A nanobody on an antibiotic biosynthesis monooxygenase: mutations across the interface

The target was an antibiotic biosynthesis monooxygenase from an uncultured Draconibacterium species, possibly one domain of the full protein. The starting design was a nanobody of 125 residues. Every structure here is a model, and every statement about binding is a computed prediction, not a laboratory result. Residues are counted sequentially along each chain shown, not by an antibody numbering scheme.

Target sequence: MMFSVIYSFQVKKGSEKLFEADWKELTKMFRDFAGGLGSRLHLAEENSYIAYAQWPNKKAWEEAGNKLPEEALEVRIRMRNSCEAMKTLHQLHLVEDMLVK

Starting nanobody: EVQLVESGGGLVQPGGSLRLSCAASGVTSDSYTMGWFRQAPGKGREFVATHRVIGTTYRTNYADSVKGRFTISRDNAGNSVYLQMNSLRAEDTAVYYCLFHHVTKSDGPLGYDYWGQGTQVTVSS

Structure prediction before any mutation:
């Protein structure tokens, strides 16, 4: 069963575009190097973002950070510096999928 | 869990050298990154150099602005990382922070960052 993660990002005022750019770059690296299945980034409230990320299984998610190239660390630090807070909110296992394809 | 103790900052003339040290304790992983970021007044924290350990393999990476002048190295026995800074310029003036980064299973790919308290490097004539 597919594994998914919900992340919360509280982004500093004025840093939204920088955050989004770094988030995109990091997400591409997870897909290219670590087996990530993609992610959606949502604006929930002013400066509050929620990301939904998909992984083949929990082990892939747990090991992904060690598979990234050296360039990912700088991107991750920049993205974190754009935030007041970052949290992993939920780890999810898919039970039913009724989305329109 | 990981603690970092930095040393080696100071005041130096342009063209001079300094060697920064960062000792890590509490390290239990065979794969991690140590390195240096710096922050000048009014600016964000900027990447300087990293030393990444993956099992028995090592990789170093440098910001373009410091290549050829700065060298990062590691003392395997003490879990210490060093930054040799040569040919210092006024633009290198900043607080230098040691970074320790690793991932754990419970936190996934975002991992943990541990930062030192920072050490001031001032390059002034």
């Amino acid at each position: 069963m597919m594994f998914s993660v919900i992340y919360s990002f509280q982004v500093k005022k004025g840093s939204e575009k920088l955050f989004e750019a770094d988030w995109k770059e990091l997400t591409k690296m997870f897909r290219d190097f670590a087996g990530g299945l993609g992610s959606r980034l949502h604006l929930a409230e002013e400066n509050s973002y929620i990301a939904y990320a998909q992984w083949p299984n929990k082990k892939a998610w747990e090991e992904a950070g060690n598979k990234l190239p050296e360039e990912a660390l700088e991107v991750r630090i920049r993205m974190r510096n754009s935030c007041e807070a970052m949290k992993t909110l939920h780890q999810l296992h898919l039970v039913e999928d009724m989305l329109v394809k | 869990e990981v603690q970092l103790v930095e040393s080696g900052g100071g005041l130096v003339q342009p063209g001079g050298s300094l060697r920064l040290s960062c000792a890590a304790s509490g390290v239990t992983s065979d794969s991690y990154t140590m390195g240096w970021f710096r922050q000048a007044p009014g600016k964000g924290r900027e990447f300087v150099a990293t030393h990444r350990v993956i099992g028995t393999t090592y990789r170093t990476n440098y910001a373009d602005s410091v290549k050829g002048r700065f060298t990062i190295s590691r003392d395997n026995a003490g879990n210490s990382v060093y930054l040799q800074m040569n040919s210092l310029r006024a633009e290198d003036t900043a607080v230098y922070y040691c970074l320790f980064h690793h991932v754990t299973k419970s936190d996934g790919p975002l991992g943990y960052d541990y930062w030192g308290q920072g050490t001031q490097v001032t390059v002034s004539s």

The starting nanobody sat mainly on a helical face of the target, with its long CDR3 reaching towards neighbouring strands. In CDR2, the side chain of R52 hydrogen-bonded to the backbone of target N66 and L68 and formed a salt bridge with target E70. In CDR3, L99 and H101 lay against target L73, P109 sat among target F30, W61 and A64, and L110 touched target Y7 and M86. D113 paired with target R76 and R80. Framework residues F37 and W115 rested on target I77, and F47 on target E74. Each mutant below was built on the template, meaning the best design up to that point.

1. The first mutant carried H101F, in the middle of CDR3, and its modelled interaction became much stronger than the template's. H101 had touched target L73 and R76 and hydrogen-bonded to R76. F101 gave up that hydrogen bond, kept both neighbours and added target I77. A likely reason is that a larger, aromatic, less polar side chain suits a patch containing L73 and I77. H101F entered the template.

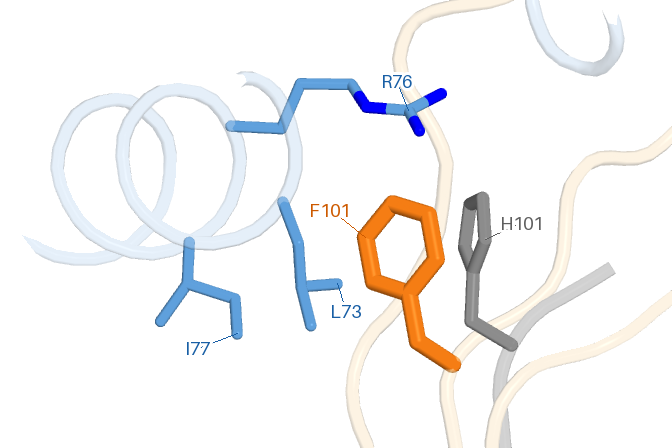
Close-up of H101F, with the old side chain in gray, the new one in orange and target residues L73, R76 and I77 in blue. Only one of the repeated predictions is pictured each time, with dashes for its possible hydrogen bonds; the text goes by what most predictions agree on, which may be fewer bonds.

2. The next mutant tested D107L, further along CDR3, and the modelled interaction stayed practically level. D107 had hydrogen-bonded to target T88; L107 instead lay against target M86 and K87, while the backbone of neighbouring S106 picked up a hydrogen bond to T88. The exchange of a polar contact for nonpolar ones seems to have been roughly even. The template kept D107.

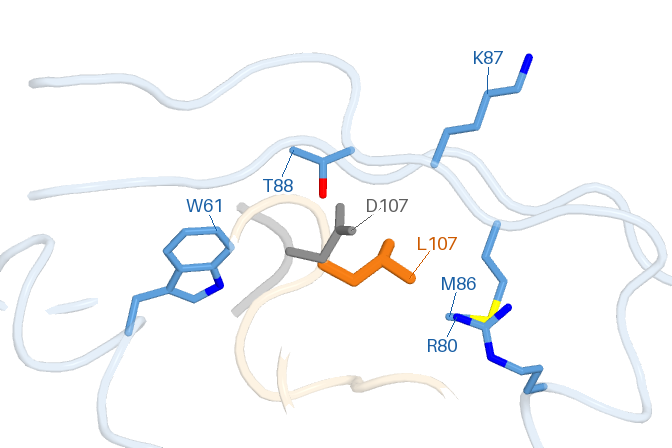
Close-up of D107L with target residues W61, R80, M86, K87 and T88.

3. T33Q in CDR1 was combined with L99Y and D107E in CDR3, and the modelled interaction became much weaker. Locally, little seemed missing: Q33 made fuller contact with target L73 than T33 had, Y99 kept L73 and I77 and added a hydrogen bond to target R76, and E107 still hydrogen-bonded to T88. F101 did lose its contact with L73, but the contacts as a whole do not explain so large a drop. The template was unchanged.

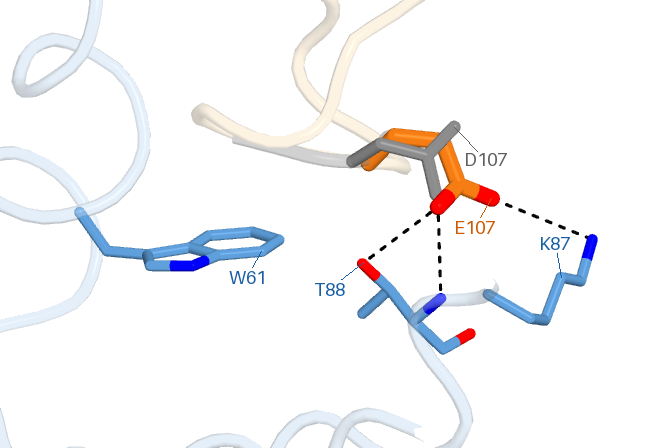
Close-up of D107E with target residues W61, K87 and T88.

4. I54L in CDR2 and F101S in CDR3 were made together, and predicted binding fell sharply. L54 still touched target N66, as I54 had. S101 kept only a hydrogen bond to target R76, where F101 had also covered L73 and I77. The small, polar serine probably left that patch underfilled, although the pair does not isolate its effect. The template stood.

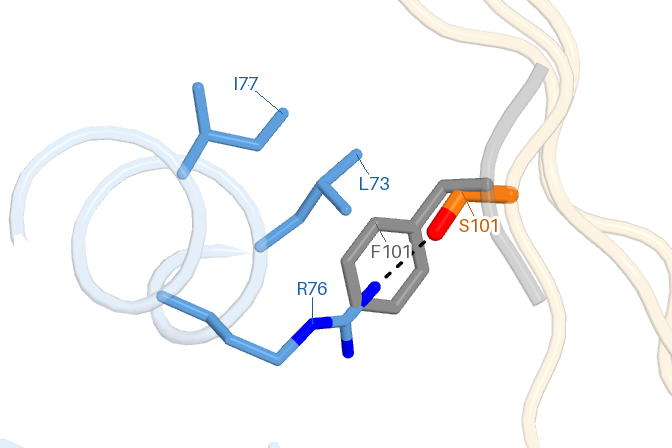
Close-up of F101S with target residues L73, R76 and I77.

5. F101I was paired with K105N, both in CDR3, and the modelled interaction again became much weaker. I101 touched target R76 but no longer L73 or I77. K105 had only grazed target W61 and E62, whereas N105 formed a backbone-to-backbone hydrogen bond with E62. Isoleucine is nonpolar but smaller than phenylalanine and not aromatic, which may be why it covered less. The two mutations cannot be separated, and neither was kept.

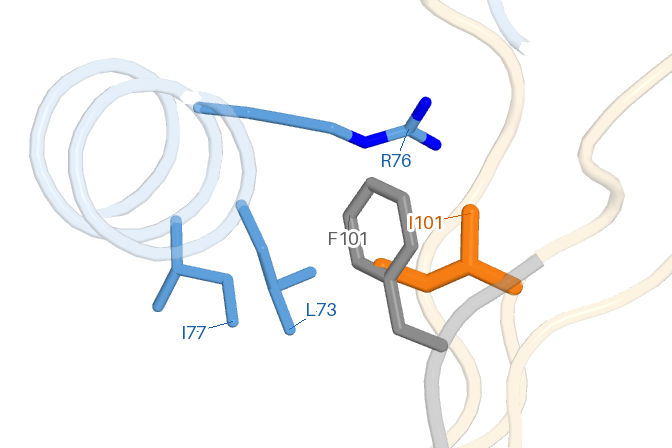
Close-up of F101I with target residues L73, R76 and I77.

6. This mutant combined S31F and T33I in CDR1 with D113S near the end of CDR3; its modelled interaction was much weaker. F31 and I33 made firmer contact with target N66 and L73 than the residues they replaced, while S113 only brushed target I77, R80 and N81. Meanwhile R52 lost its hydrogen bonds to the backbone of target G65 and L68, and that polar loss may have outweighed the added nonpolar contact. The template did not change.

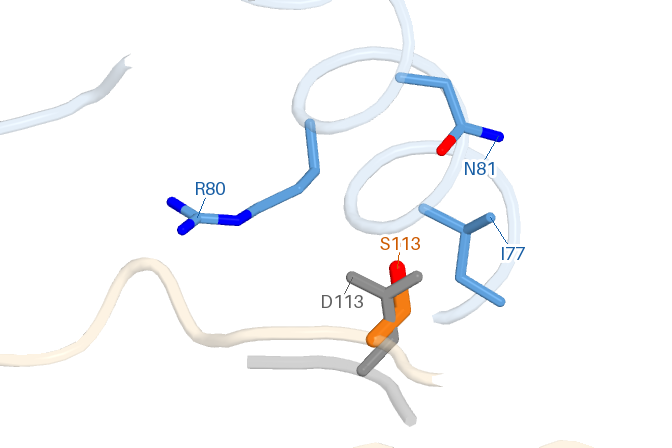
Close-up of D113S with target residues I77, R80 and N81.

7. P109I, alone in CDR3, made the modelled interaction much weaker. I109 kept P109's contacts with target F30, W61 and A64 and its backbone hydrogen bond to R76, and even added Y7 and W55. Elsewhere, however, R52 lost its salt bridge with target E70 and its hydrogen bond to the backbone of G65. Losing that charge pair is a plausible reason for the drop. The template retained P109.

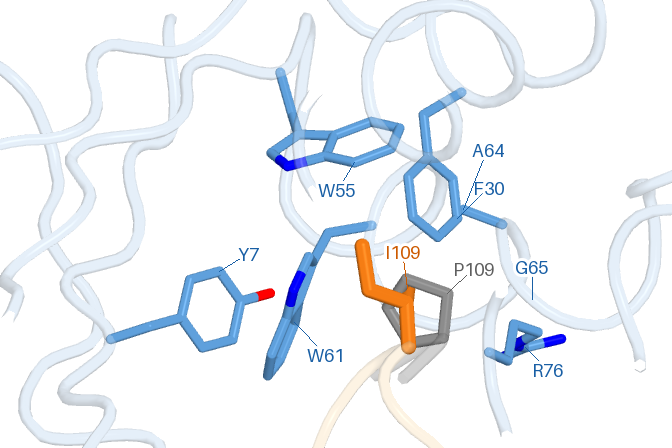
Close-up of P109I with target residues Y7, F30, W55, W61, A64, G65 and R76.

8. S31A in CDR1 and K105D in CDR3 were tried together, and predicted binding dropped steeply. Both original residues had made only light contact, S31 with target N66 and K105 with W61 and E62; neither replacement held any lasting contact. I54 also came away from N66. Placing an acidic residue near acidic E62 may have been unfavourable, but S31A could have contributed equally. Neither mutation was carried forward.

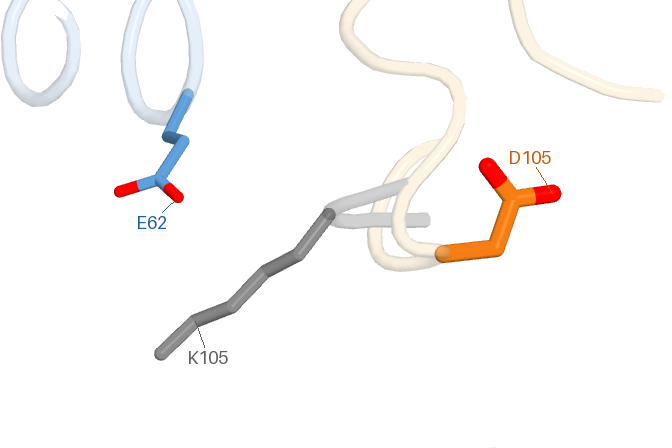
Close-up of K105D with target residue E62.

9. G108Q and G111R changed two CDR3 glycines, and the modelled interaction became much weaker. In the template, G108 lay close to target W61, and the backbone of G111 hydrogen-bonded to target R80. The mutant's placement was too uncertain for its contacts to be read. Extra bulk, and a positive charge near R80, may both have been unwelcome, but the pair cannot say which mattered. The glycines stayed.

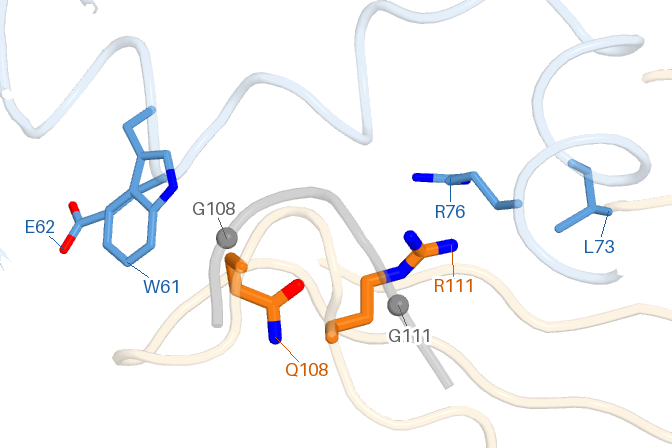
Close-up of G108Q and G111R with target residues W61, E62, L73 and R76.

10. S31N in CDR1 joined S106F in CDR3, and the modelled interaction weakened greatly. N31 touched target N66 as lightly as S31 had, and F106, despite its size, gained no firm contact. The clearer change was at R52, which lost its hydrogen bonds to the backbone of target G65 and L68. That loss may account for part of the result, though not for which mutation caused it. The template was kept.

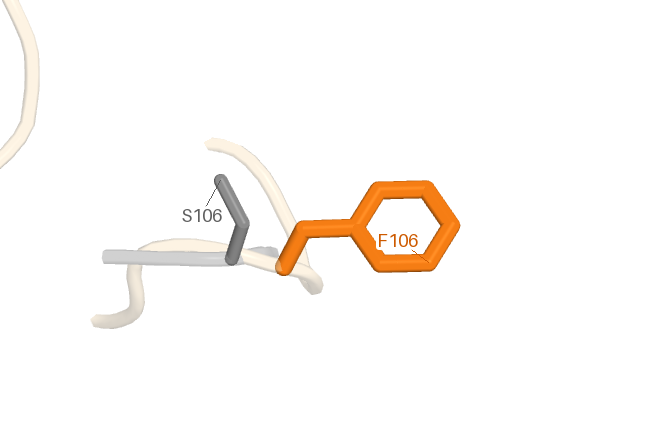
Close-up of S106F, where no target residue is close enough to be drawn.

11. Three CDR3 mutations, H102A, D107L and Y112V, were made together, and the modelled interaction became stronger. Position 102 made no lasting contact before or after, and V112 still touched target R80, as Y112 had. L107 replaced a hydrogen bond to T88 with contacts to M86 and K87. Because D107L alone had been neutral, the gain must involve H102A, Y112V or the combination; the contacts do not show how. All three entered the template.

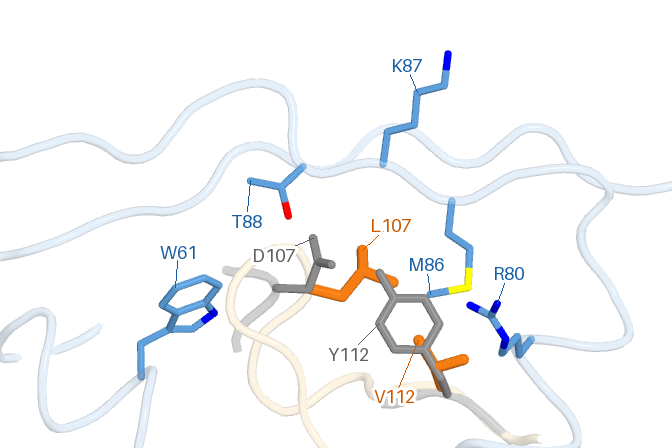
Close-up of D107L and Y112V with target residues W61, R80, M86, K87 and T88.

12. L99R, L107R and D113G were introduced together in CDR3, and predicted binding became much weaker. In the template, L99 touched target L73 and I77, L107 touched M86 and K87, and D113 touched I77 and formed a salt bridge with R80. No trustworthy placement emerged for the mutant. Adding two positive charges and removing a negative one beside target R76, R80 and K87 probably created repulsion. The template stayed in place.

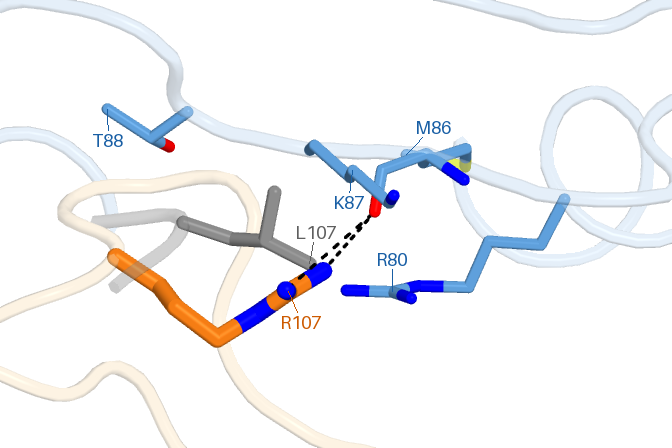
Close-up of L107R with target residues R80, M86, K87 and T88.

13. R59H in CDR2 was combined with K105Y and L110Q in CDR3, leaving the modelled interaction much weaker. R59 and K105 had made only light contacts, but L110 was nestled among target Y7, F9, F30 and M86. The mutant's placement was again unreliable, so its new contacts are unknown. Polar glutamine was probably a poor match for L110's largely nonpolar surroundings, although the other mutations remain possible causes. None was kept.

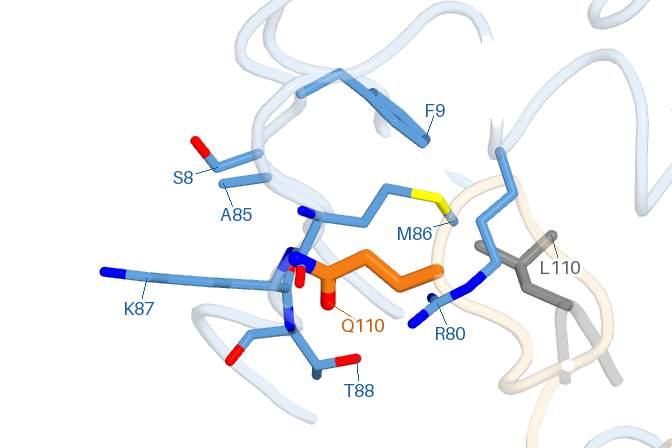
Close-up of L110Q, with the variant laid onto the earlier design's pose, and target residues S8, F9, R80, A85, M86, K87 and T88.

14. R52Q and I54T in CDR2 were joined by L110A in CDR3, and the modelled interaction became much weaker. Q52 lost every contact R52 had made, including the salt bridge with target E70, and T54 lost N66. A110 reached only M86, and the whole nanobody shifted on the target. Losing charge at 52 and size at 110 probably both hurt, but their shares cannot be separated. The template was unchanged.

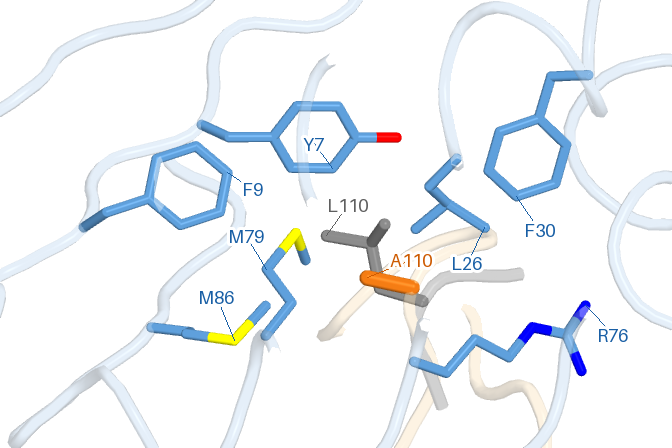
Close-up of L110A with target residues Y7, F9, L26, F30, R76, M79 and M86.

15. R52Y, tested alone in CDR2, made the modelled interaction much weaker. Y52 touched target N66 and hydrogen-bonded to it, but R52's salt bridge with E70 and its hydrogen bonds to the backbone of G65, N66 and L68 were gone. An uncharged tyrosine cannot replace a salt bridge, which is the likeliest reason for the loss. R52 remained in the template.

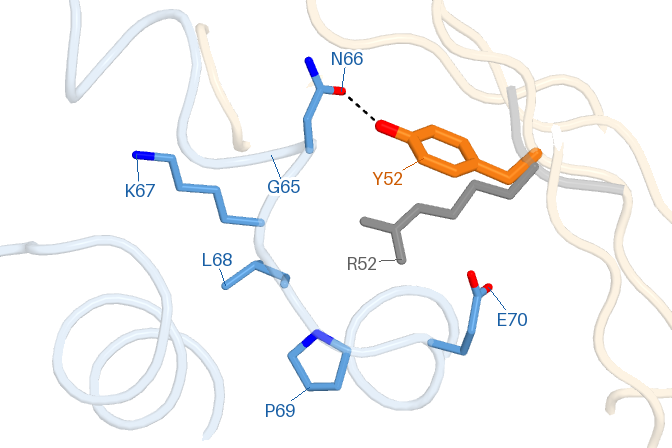
Close-up of R52Y with target residues G65, N66, K67, L68, P69 and E70.

16. V103P and D113P placed two prolines in CDR3, and the modelled interaction became stronger. P103 gave up V103's faint contact with target G65 and R76. P113 still touched R80 but lost D113's salt bridge with it, while framework F37 gained I77 and F47 gained E74. The contacts only partly explain the gain; proline's stiffness may have helped hold the loop. Both mutations joined the template, without separate credit.

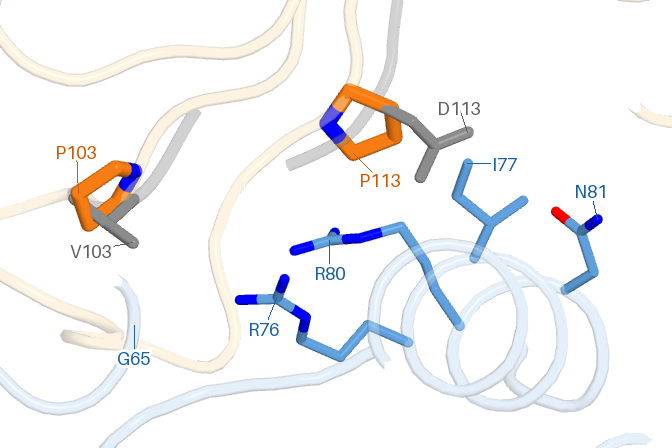
Close-up of D113P and V103P with target residues G65, R76, I77, R80 and N81.

17. G108F, a single CDR3 mutation, made the modelled interaction much weaker. F108 made new contacts with target W61 and E62, where G108 had hardly touched W61. At the same time, the backbone of G111 lost its hydrogen bond to target R80. The bulky ring may have disturbed the loop more than its own contacts repaid. G108 was retained.

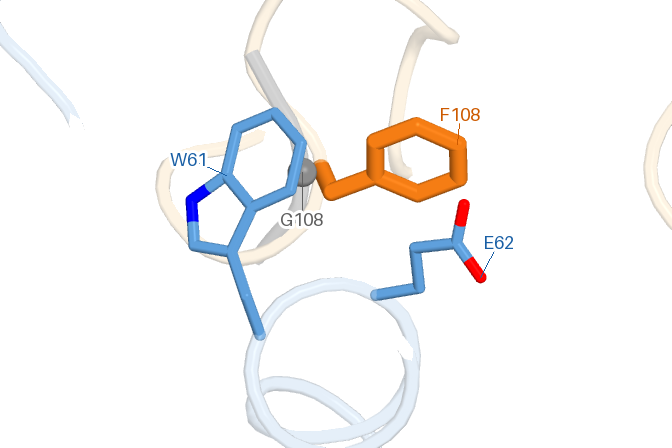
Close-up of G108F with target residues W61 and E62.

18. The last mutant paired L107E with G108P in CDR3, and its modelled interaction became weaker, though less drastically than in many earlier mutants. E107 formed a salt bridge with target R80 but lost L107's contacts with Y7 and K87. P108 touched W61 and E62, while L110 lost F9 and F37 lost I77. The new charge pair apparently did not repay the lost contacts. The template from mutant 16 was therefore the final design.

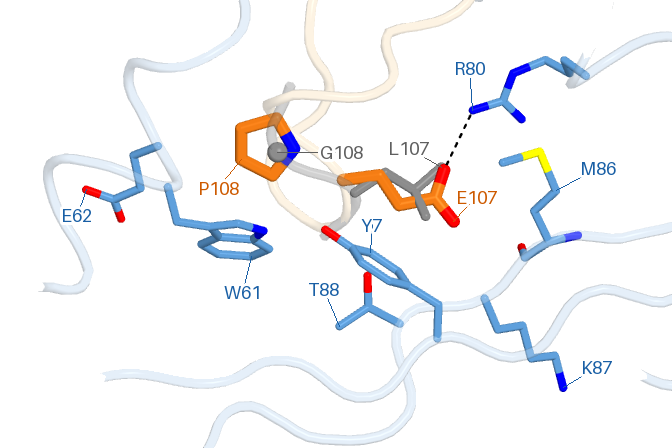
Close-up of L107E and G108P with target residues Y7, W61, E62, R80, M86, K87 and T88.

The best design carried H101F, H102A, V103P, D107L, Y112V and D113P, and its modelled interaction was much stronger than that of the starting nanobody.

Final nanobody: EVQLVESGGGLVQPGGSLRLSCAASGVTSDSYTMGWFRQAPGKGREFVATHRVIGTTYRTNYADSVKGRFTISRDNAGNSVYLQMNSLRAEDTAVYYCLFFAPTKSLGPLGVPYWGQGTQVTVSS

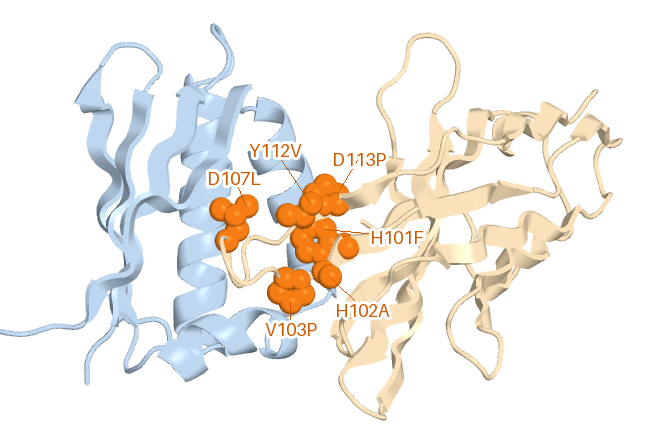
The whole final complex, with the target in pale blue, the binder in pale orange and the side chains that differ from the start as orange spheres.

For this target, the predictions favor a large aromatic side chain at binder position 101, over target L73, R76 and I77. H101F showed this alone; serine and isoleucine did worse, but only alongside other mutations. They also favor arginine at 52, facing target E70 and the nearby backbone: tyrosine failed there by itself, and glutamine failed in a group.

Proline at 109 suits the pocket of F30, W61 and A64 better than isoleucine. Leucine at 110 appears to suit the largely nonpolar pocket around Y7, F9, W23, F30 and M86, although its replacements were never tested alone. Position 107 tolerates aspartate or leucine, while arginine and glutamate appeared only in weaker combinations. Glycine is the safest choice at 108, where phenylalanine failed alone. The prolines at 103 and 113 are supported only as a pair.

What to avoid, on these predictions, is losing the charge at 52, adding bulk at 108 and, more tentatively, placing new positive charges near target R76, R80 and K87. A new contact is not enough if it costs an established one elsewhere.